The surface of the cyanobacterial (Cyanophyceae) anti-sigma factor antagonist covered by this nanobody comprised a strand near the N terminus, the loop following it, one face of a helix and a second loop nearby. Nothing here rests on a binding measurement: all structures and outcomes were computed.

Target sequence: MRIEVMQPIGHLDATSTNYFRQQASDVLDRKPDVLLIDLQHLKQMDSSGLGALIFALRTSKAIGCKFALCSISEYVDFLLEVTSMKTLFEVFENRSHFEHSLKQA

Starting nanobody: QVQLQESGGGLVQAGGSLRLSCTTSGFIGSINLKSWFRQAPGEEREFVGAIDRGDGSTYYADSVKGRFTISRDNAKNTFYLQMNSLKTEDTAVYYCAAGKGLVITVSLYDYWGQGTQVTVSS

Structure prediction before any mutation:
Amino acid sequence: MRIEVMQPIGHLDATSTNYFRQQASDVLDRKPDVLLIDLQHLKQMDSSGLGALIFALRTSKAIGCKFALCSISEYVDFLLEVTSMKTLFEVFENRSHFEHSLKQA
Amino acid sequence: QVQLQESGGGLVQAGGSLRLSCTTSGFIGSINLKSWFRQAPGEEREFVGAIDRGDGSTYYADSVKGRFTISRDNAKNTFYLQMNSLKTEDTAVYYCAAGKGLVITVSLYDYWGQGTQVTVSS
């Protein structure tokens, strides 16, 4: 099982989402079995950032790659709730919980 | 092209300190993230910490927070990893790495050093 972990830093907003989309595409071109986005180092996210996460989700699904998030902030959690998108994403408390969930599958 | 060279590795007793250096050369205009990784025998490369070229913000793996500090000296094209309160679990080959994006992922770093061994004895 090949797992790729992406940890965006700083801001996931209009100034950075193009880089994130390209980097997600580059990772997914390697056809991993799982892509985990670990948000523990993210300071700020807006609607452009949410669009970038949806892009990564859709691109992952298109190649049969499982997609998950972990370490979401209270603000990111709120953004997912108010946009009704929380059910689109499989979300784990942190990377360790995600990795533990793979061993139990 | 960018070249990275680590130095400062060695043998140290548990509880001790070491400072690693990574000197960069070549064209660095597209580099946004400079990072330290480590790899113990039989294990995957593990993220240790990173510094954002822009605002100098630093990020650390949980296993090293409070013990390791990244700093830079732009005049020398060098960034550092100060390792304090070293544990035997910190024994590994340490690599510096550089990438264009603002995302920590091993597969996306464009440039890597050759590595420097750090051994922490009990």

Residues are numbered sequentially along each chain, not by an antibody scheme. At the start, the binder's CDR3 lay along the target's N-terminal segment and reached the helix, while CDR1 and CDR2 met the loops around target I9, H41 and K43. Each mutant was made from, and compared with, the parent sequence, meaning the best design up to that point. All replacements were in the binder.

The first mutant carried S107E. The serine had hydrogen-bonded to target E4 and rested against R30, which also bonded to its backbone. The mutant scored below the parent sequence and was set aside. No reliable pose emerged, although a glutamate here might have been repelled by E4.

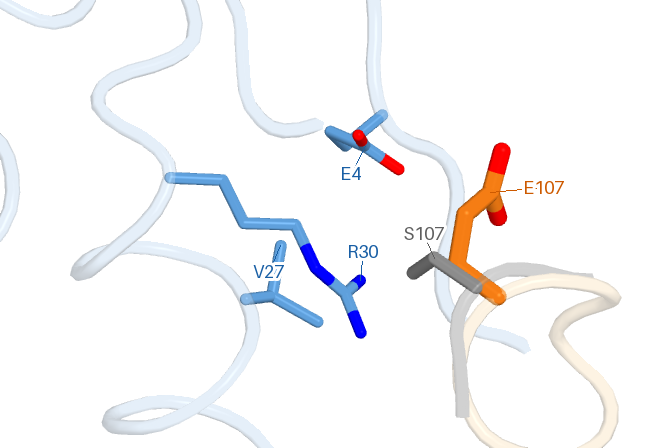
S107E near target E4, V27 and R30, with the old side chain in gray, the new one in orange and target residues in blue. These views use one predicted model apiece and draw its polar contacts as dashes; some don't hold up in repeat predictions, and the text doesn't count them.

S57V, Y59W and I104L were made together. S57 had hydrogen-bonded to target K43, Y59 had covered target I9, H41 and K43, and I104 had lain against target Q7 and I9, pairing backbones with Q7. This combination scored below the parent sequence and was dropped. Its placement was uncertain, so a lost hydroxyl could not be distinguished from a poor fit of either reshaped side chain.

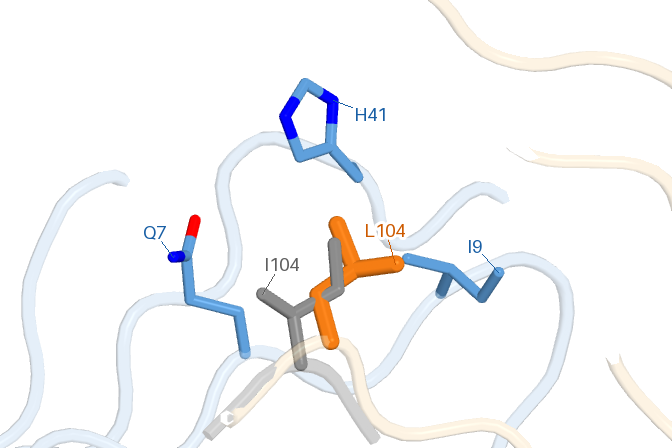
I104L with target Q7, I9 and H41.

The next mutant combined D52L, G54S and T105S. D52 had only grazed target I9, G54 had no persistent contact, and T105 had touched target M6 while hydrogen-bonding to the V5 backbone. Scoring above the starting design, it became the parent sequence. L52 now packed against I9, S105 kept the threonine's contacts, and S54 remained unengaged. The bond from S57 to target K43 and the packing of L102 on I9 were lost. A hydrocarbon probably suited the nonpolar I9 better than a carboxylate, though D52L was not tested alone.

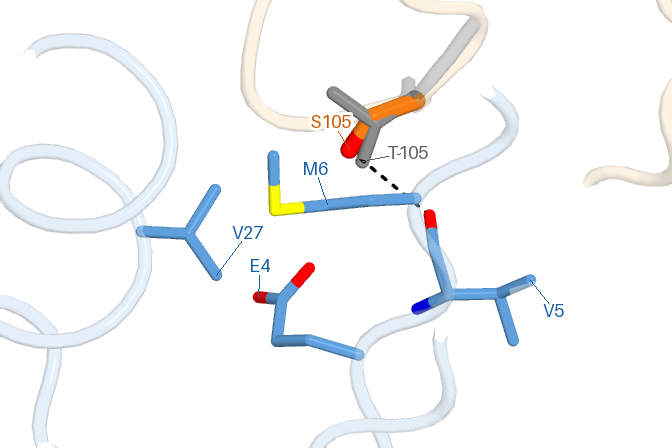
T105S beside target E4, V5, M6 and V27.

G101V, S105M and S107R all fell in CDR3. G101 had brushed target Q23, S105 had engaged V5 and M6, and S107 had bonded to E4. The result scored below the parent sequence, which was retained. V101 reached Q23, M105 lay on target E4 and V27, and R107 formed a salt bridge with E4 but sat close to target R30. Repulsion between the arginines, or loss of the V5 bond and of L52 packing on target I9, may have outweighed the new contacts.

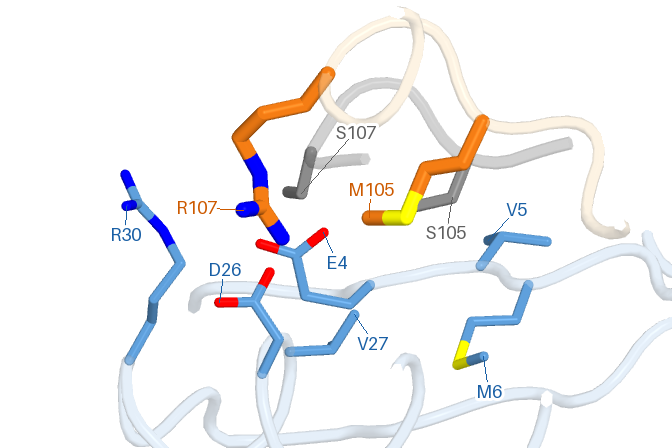
S105M and S107R among target E4, M6, V27 and R30.

Another mutant introduced Y59K, L102D and I104F. Y59 had spanned target I9, H41 and K43, while L102 and I104 had paired with the backbones of target I9 and Q7. It scored far below the parent sequence and was discarded. With no dependable pose, the cause remained conjectural: charges had been put near nonpolar I9, a lysine near K43, and a bulky ring in the paired segment.

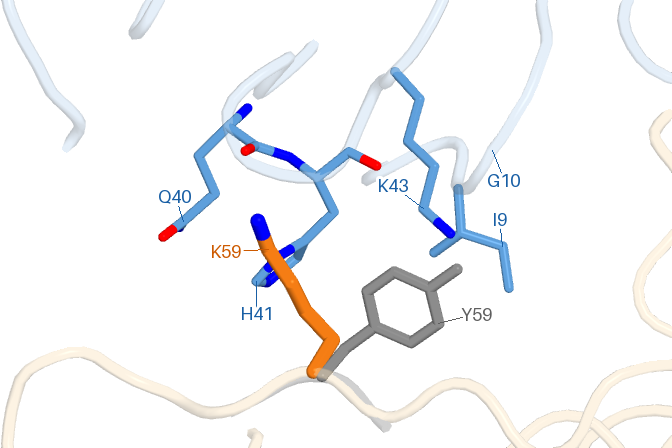
Y59K laid onto the parent's pose, with target I9, H41 and K43.

K34L, S107H and L108A followed. K34 had made no lasting target contact, S107 had bonded to target E4, and L108 had leaned on Q23 and V27 of the target helix. The mutant scored above the parent sequence, and all three replacements were carried forward. H107 hydrogen-bonded to both E4 and R30 and packed against V27 and R30. A108 still touched Q23, and its backbone bonded to target Y19. Nearby, L102 gained target I9 and H11, V103 traded target P8 and Q23 for Y19, and S105 lost its bond to V5. CDR3 may have settled more favorably against the helix, although an indirect effect of L34, still out of contact, was also possible.

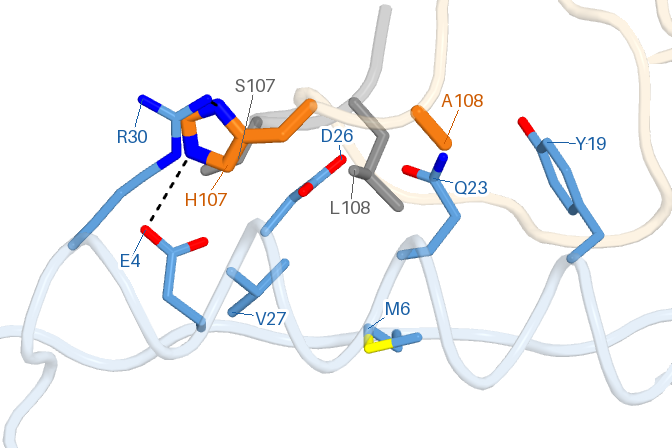
S107H and L108A with target E4, Y19, Q23, V27 and R30.

In the mutant bearing L52I, Y59D and G101F, the outgoing leucine had contacted target I9, the tyrosine I9 and H41, and the glycine, marginally, Y19. It fell far below the parent sequence and was not kept. I52 preserved the I9 contact, whereas D59 gave it up and hydrogen-bonded to H41. F101 spread over target Y19, Q22 and Q23, while V103 lost Y19 and F20, and L102 lost its packing on I9. The new contacts seemed a poor exchange for this hydrophobic packing.

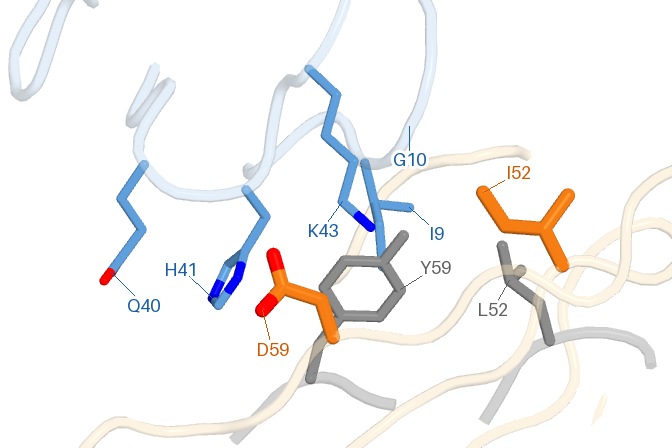
Y59D and L52I near target I9, H41 and K43.

H107S was then made alone, removing the ring that had bridged target E4 and R30 and touched V27. This mutant scored far below the parent sequence, so the histidine stayed. S107 held only a hydrogen bond to R30, and A108 lost its contacts with target Y19 and Q23. In this background, the histidine apparently helped hold that end of CDR3 on the helix.

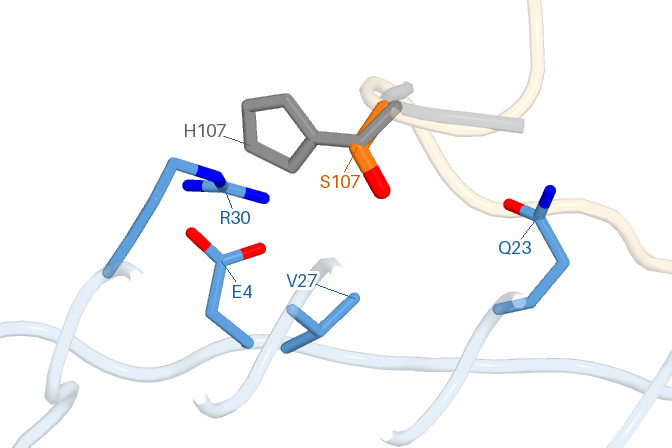
H107S with target E4, Q23, V27 and R30.

G101F, also alone, replaced a glycine that had scarcely reached target Y19. It scored far below the parent sequence and was rejected. The phenylalanine packed against Y19, but V103 lost that residue and L102 no longer packed on target I9 or H11. The ring probably displaced its neighbors, or the loop needed the backbone freedom of glycine.

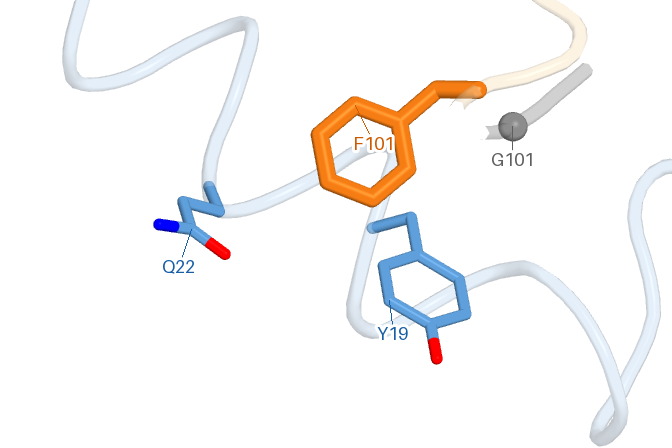
G101F beside target Y19 and Q22.

H107K was paired with A108N. H107 had engaged target E4, V27 and R30, and A108 had engaged Y19 and Q23. The parent sequence stayed in place, as the pair scored far below it. N108 bonded to and packed against Y19, but K107 lacked the histidine's hydrogen bonds and brought a positive charge next to R30. As with the earlier arginine, repulsion was a plausible contributor.

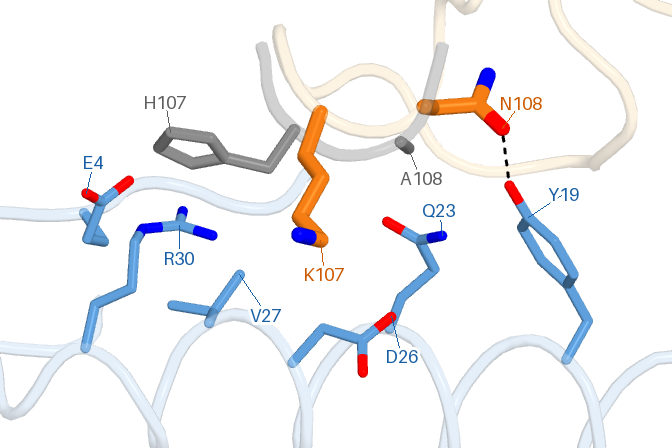
H107K and A108N with target E4, Y19, Q23 and R30.

The single replacement S105L changed a serine whose remaining contact had been target M6. It scored above the parent sequence and was adopted. L105 covered both M6 and target V27, and Y59 regained target K43, while H107 lost its hydrogen bonds to E4 and R30. Burying the nonpolar patch between strand and helix was apparently worth more than those polar contacts.

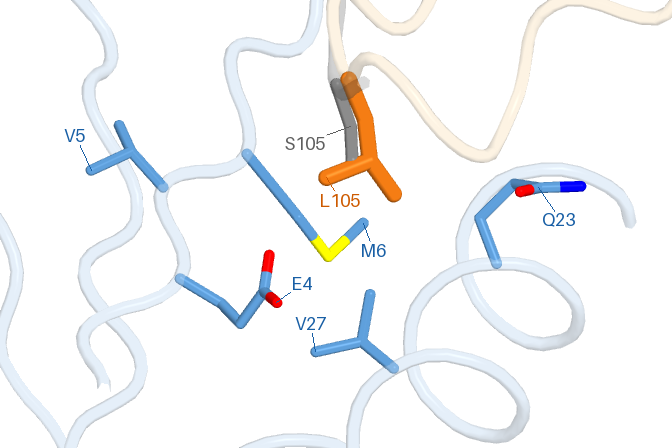
S105L among target E4, M6, Q23 and V27.

Y59G, K100T and L102I came next. Y59 had lain across target I9, H41 and K43, K100 had skimmed Y19, and L102 had packed against I9 and H11. Together they scored far below the parent sequence and were dropped. G59 hardly reached the target, and T100 only brushed Q23. I102 kept the backbone bond to I9 but turned toward target S16 and Y19, and binder L33 lost I9. Uncovering I9 from several sides was a likely cost.

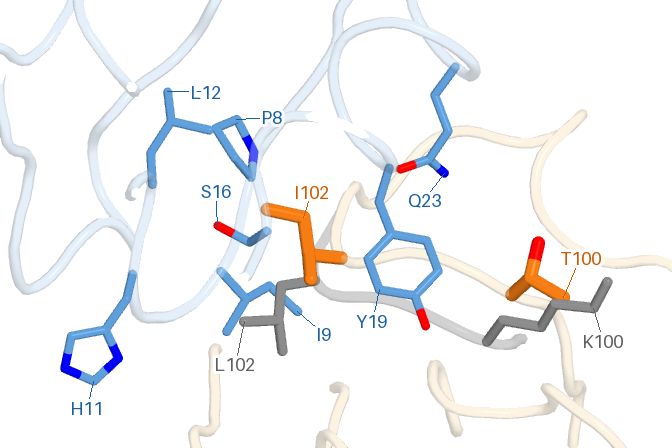
L102I and K100T with target I9, H11, S16, Y19 and Q23.

A further mutant carried L33S, G101R and L105D. L33 had touched target I9, G101 had lain at the edge of Y19, and L105 had covered M6 and V27. It scored far below the parent sequence and went no further. The complex could not be modelled with confidence. Each replacement was suspect, since serine offered I9 less hydrocarbon, arginine added bulk at the glycine, and aspartate put a charge on a nonpolar patch near target E4.

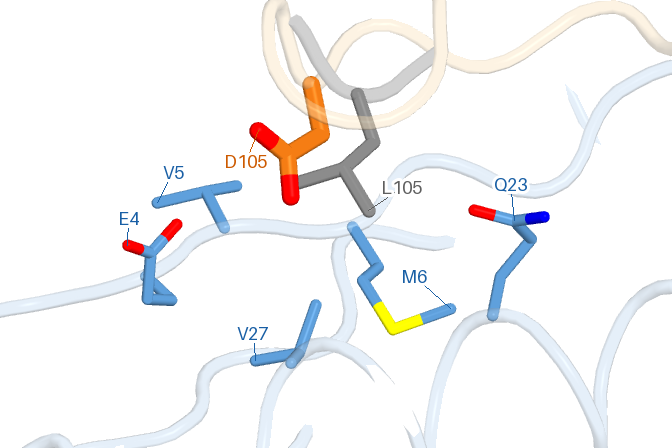
L105D laid onto the parent's pose, with target E4, M6 and V27.

R53S was combined with H107S. R53 had no stable target contact, and H107 by now only rested against target R30. This mutant scored above the parent sequence and replaced it. S107 hydrogen-bonded to R30, and I104 gained target H41. The contrast with the earlier H107S suggested that the histidine had become dispensable once L105 covered target V27. R53S could also have been responsible, in a way the contacts did not reveal.

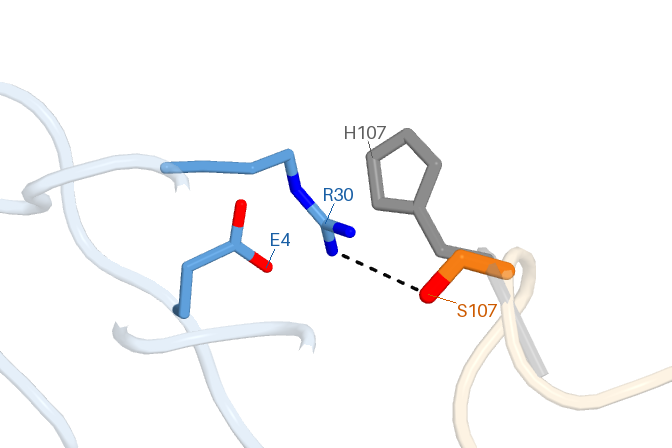
H107S beside target E4 and R30.

L102Y, L105Y and A108V each enlarged a CDR3 side chain. On the target, L102 had covered I9 and H11, L105 had covered M6 and V27, and A108 had met Y19 and Q23. The mutant scored far below the parent sequence and was discarded. Y105 added hydrogen bonds to target E4 and R30, but the side chain of Y102 left I9 for S16 and Y19, V108 lacked the backbone bond to Y19, and V103 lost target Y19 and F20. The added bulk may have kept the loop from seating closely.

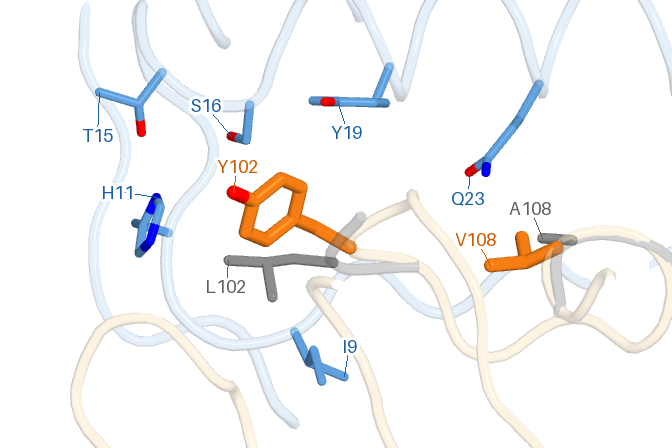
L102Y and A108V with target I9, H11, S16, Y19 and Q23.

L52I and L102P replaced two leucines that had packed against target I9, the second also against H11. The pair scored below the parent sequence, and both leucines were retained. Both new residues still touched I9, and the backbone bond at position 102 survived, but P102 exchanged H11 for target Y19, and I104 lost target H41. The shorter, more rigid proline may have shifted the loop.

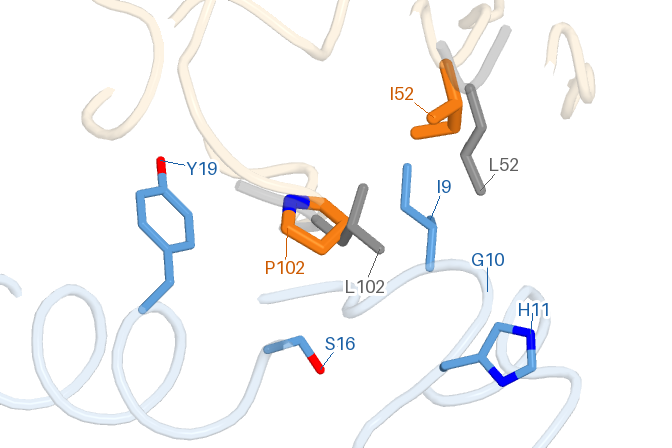
L102P and L52I near target I9, H11 and Y19.

I28T, S54G and L105T were made together. Of the outgoing residues, only L105 had steadily contacted the target, at M6 and V27. This mutant scored below the parent sequence and was not adopted. T105 hydrogen-bonded to the target V5 backbone and kept M6 but did not reach V27, and I104 lost target H41. T28 and G54 made no steady contact. The result was consistent with a preference for leucine at 105, without isolating it.

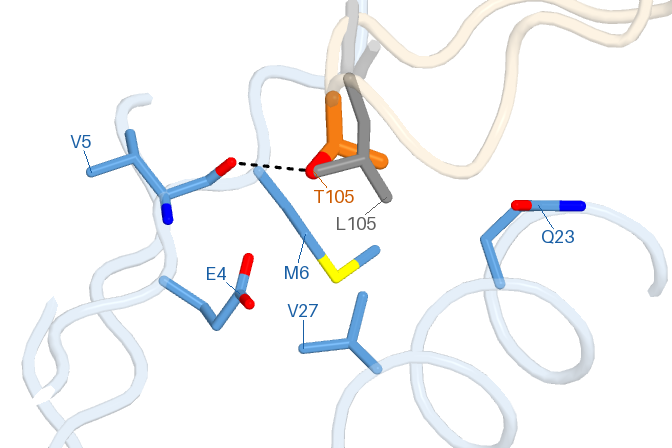
L105T with target V5, M6 and V27.

The best design overall was the mutant that introduced R53S with H107S. It differed from the start by K34L, D52L, R53S, G54S, T105L and L108A, position 107 having returned to serine. It scored far above the starting design, and its interface was predicted with confidence.

Final nanobody: QVQLQESGGGLVQAGGSLRLSCTTSGFIGSINLLSWFRQAPGEEREFVGAILSSDGSTYYADSVKGRFTISRDNAKNTFYLQMNSLKTEDTAVYYCAAGKGLVILVSAYDYWGQGTQVTVSS

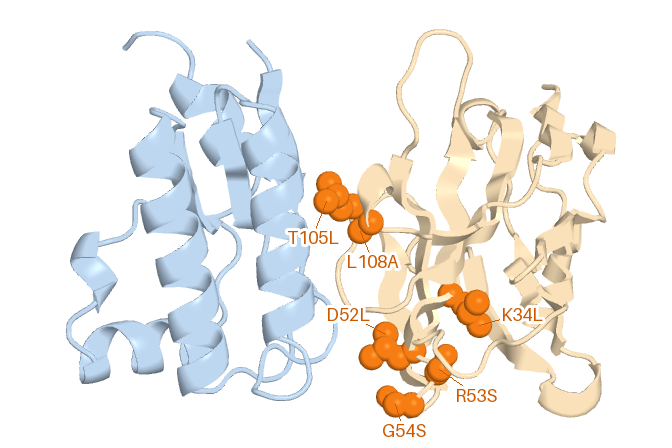
The whole final complex, with the target in pale blue, the binder in pale orange and side chains that differ from the start as orange spheres.

The predictions favored a binder whose CDR3 backbone paired with target I9 and Q7 through L102 and I104, surrounded by medium-sized hydrophobic side chains. Target I9 was the center of the site, enclosed by binder L33, L52, Y59, L102 and I104. The ring of Y59 also covered target H41 and K43, with framework F47 joining it at H41. Toward the helix, V103 met target M6, Y19 and F20, and L105 spanned M6 and V27. Leucine at 105 was the only gain shown by a single replacement, and most other preferences were inferred from combinations.

Around this core, the predictions favored small residues: glycine at 101 and alanine at 108, whose backbone bonded to target Y19. Position 107 suited a neutral hydrogen-bonding partner for target R30, either histidine or serine depending on the rest of the sequence. They disfavored mutants with a charge of either sign at 107, between target E4 and R30, with bulk at 101, or with Y59 or L102 replaced. Added hydrogen bonds or salt bridges generally did not compensate for disturbed packing around target I9, M6 and the helix face.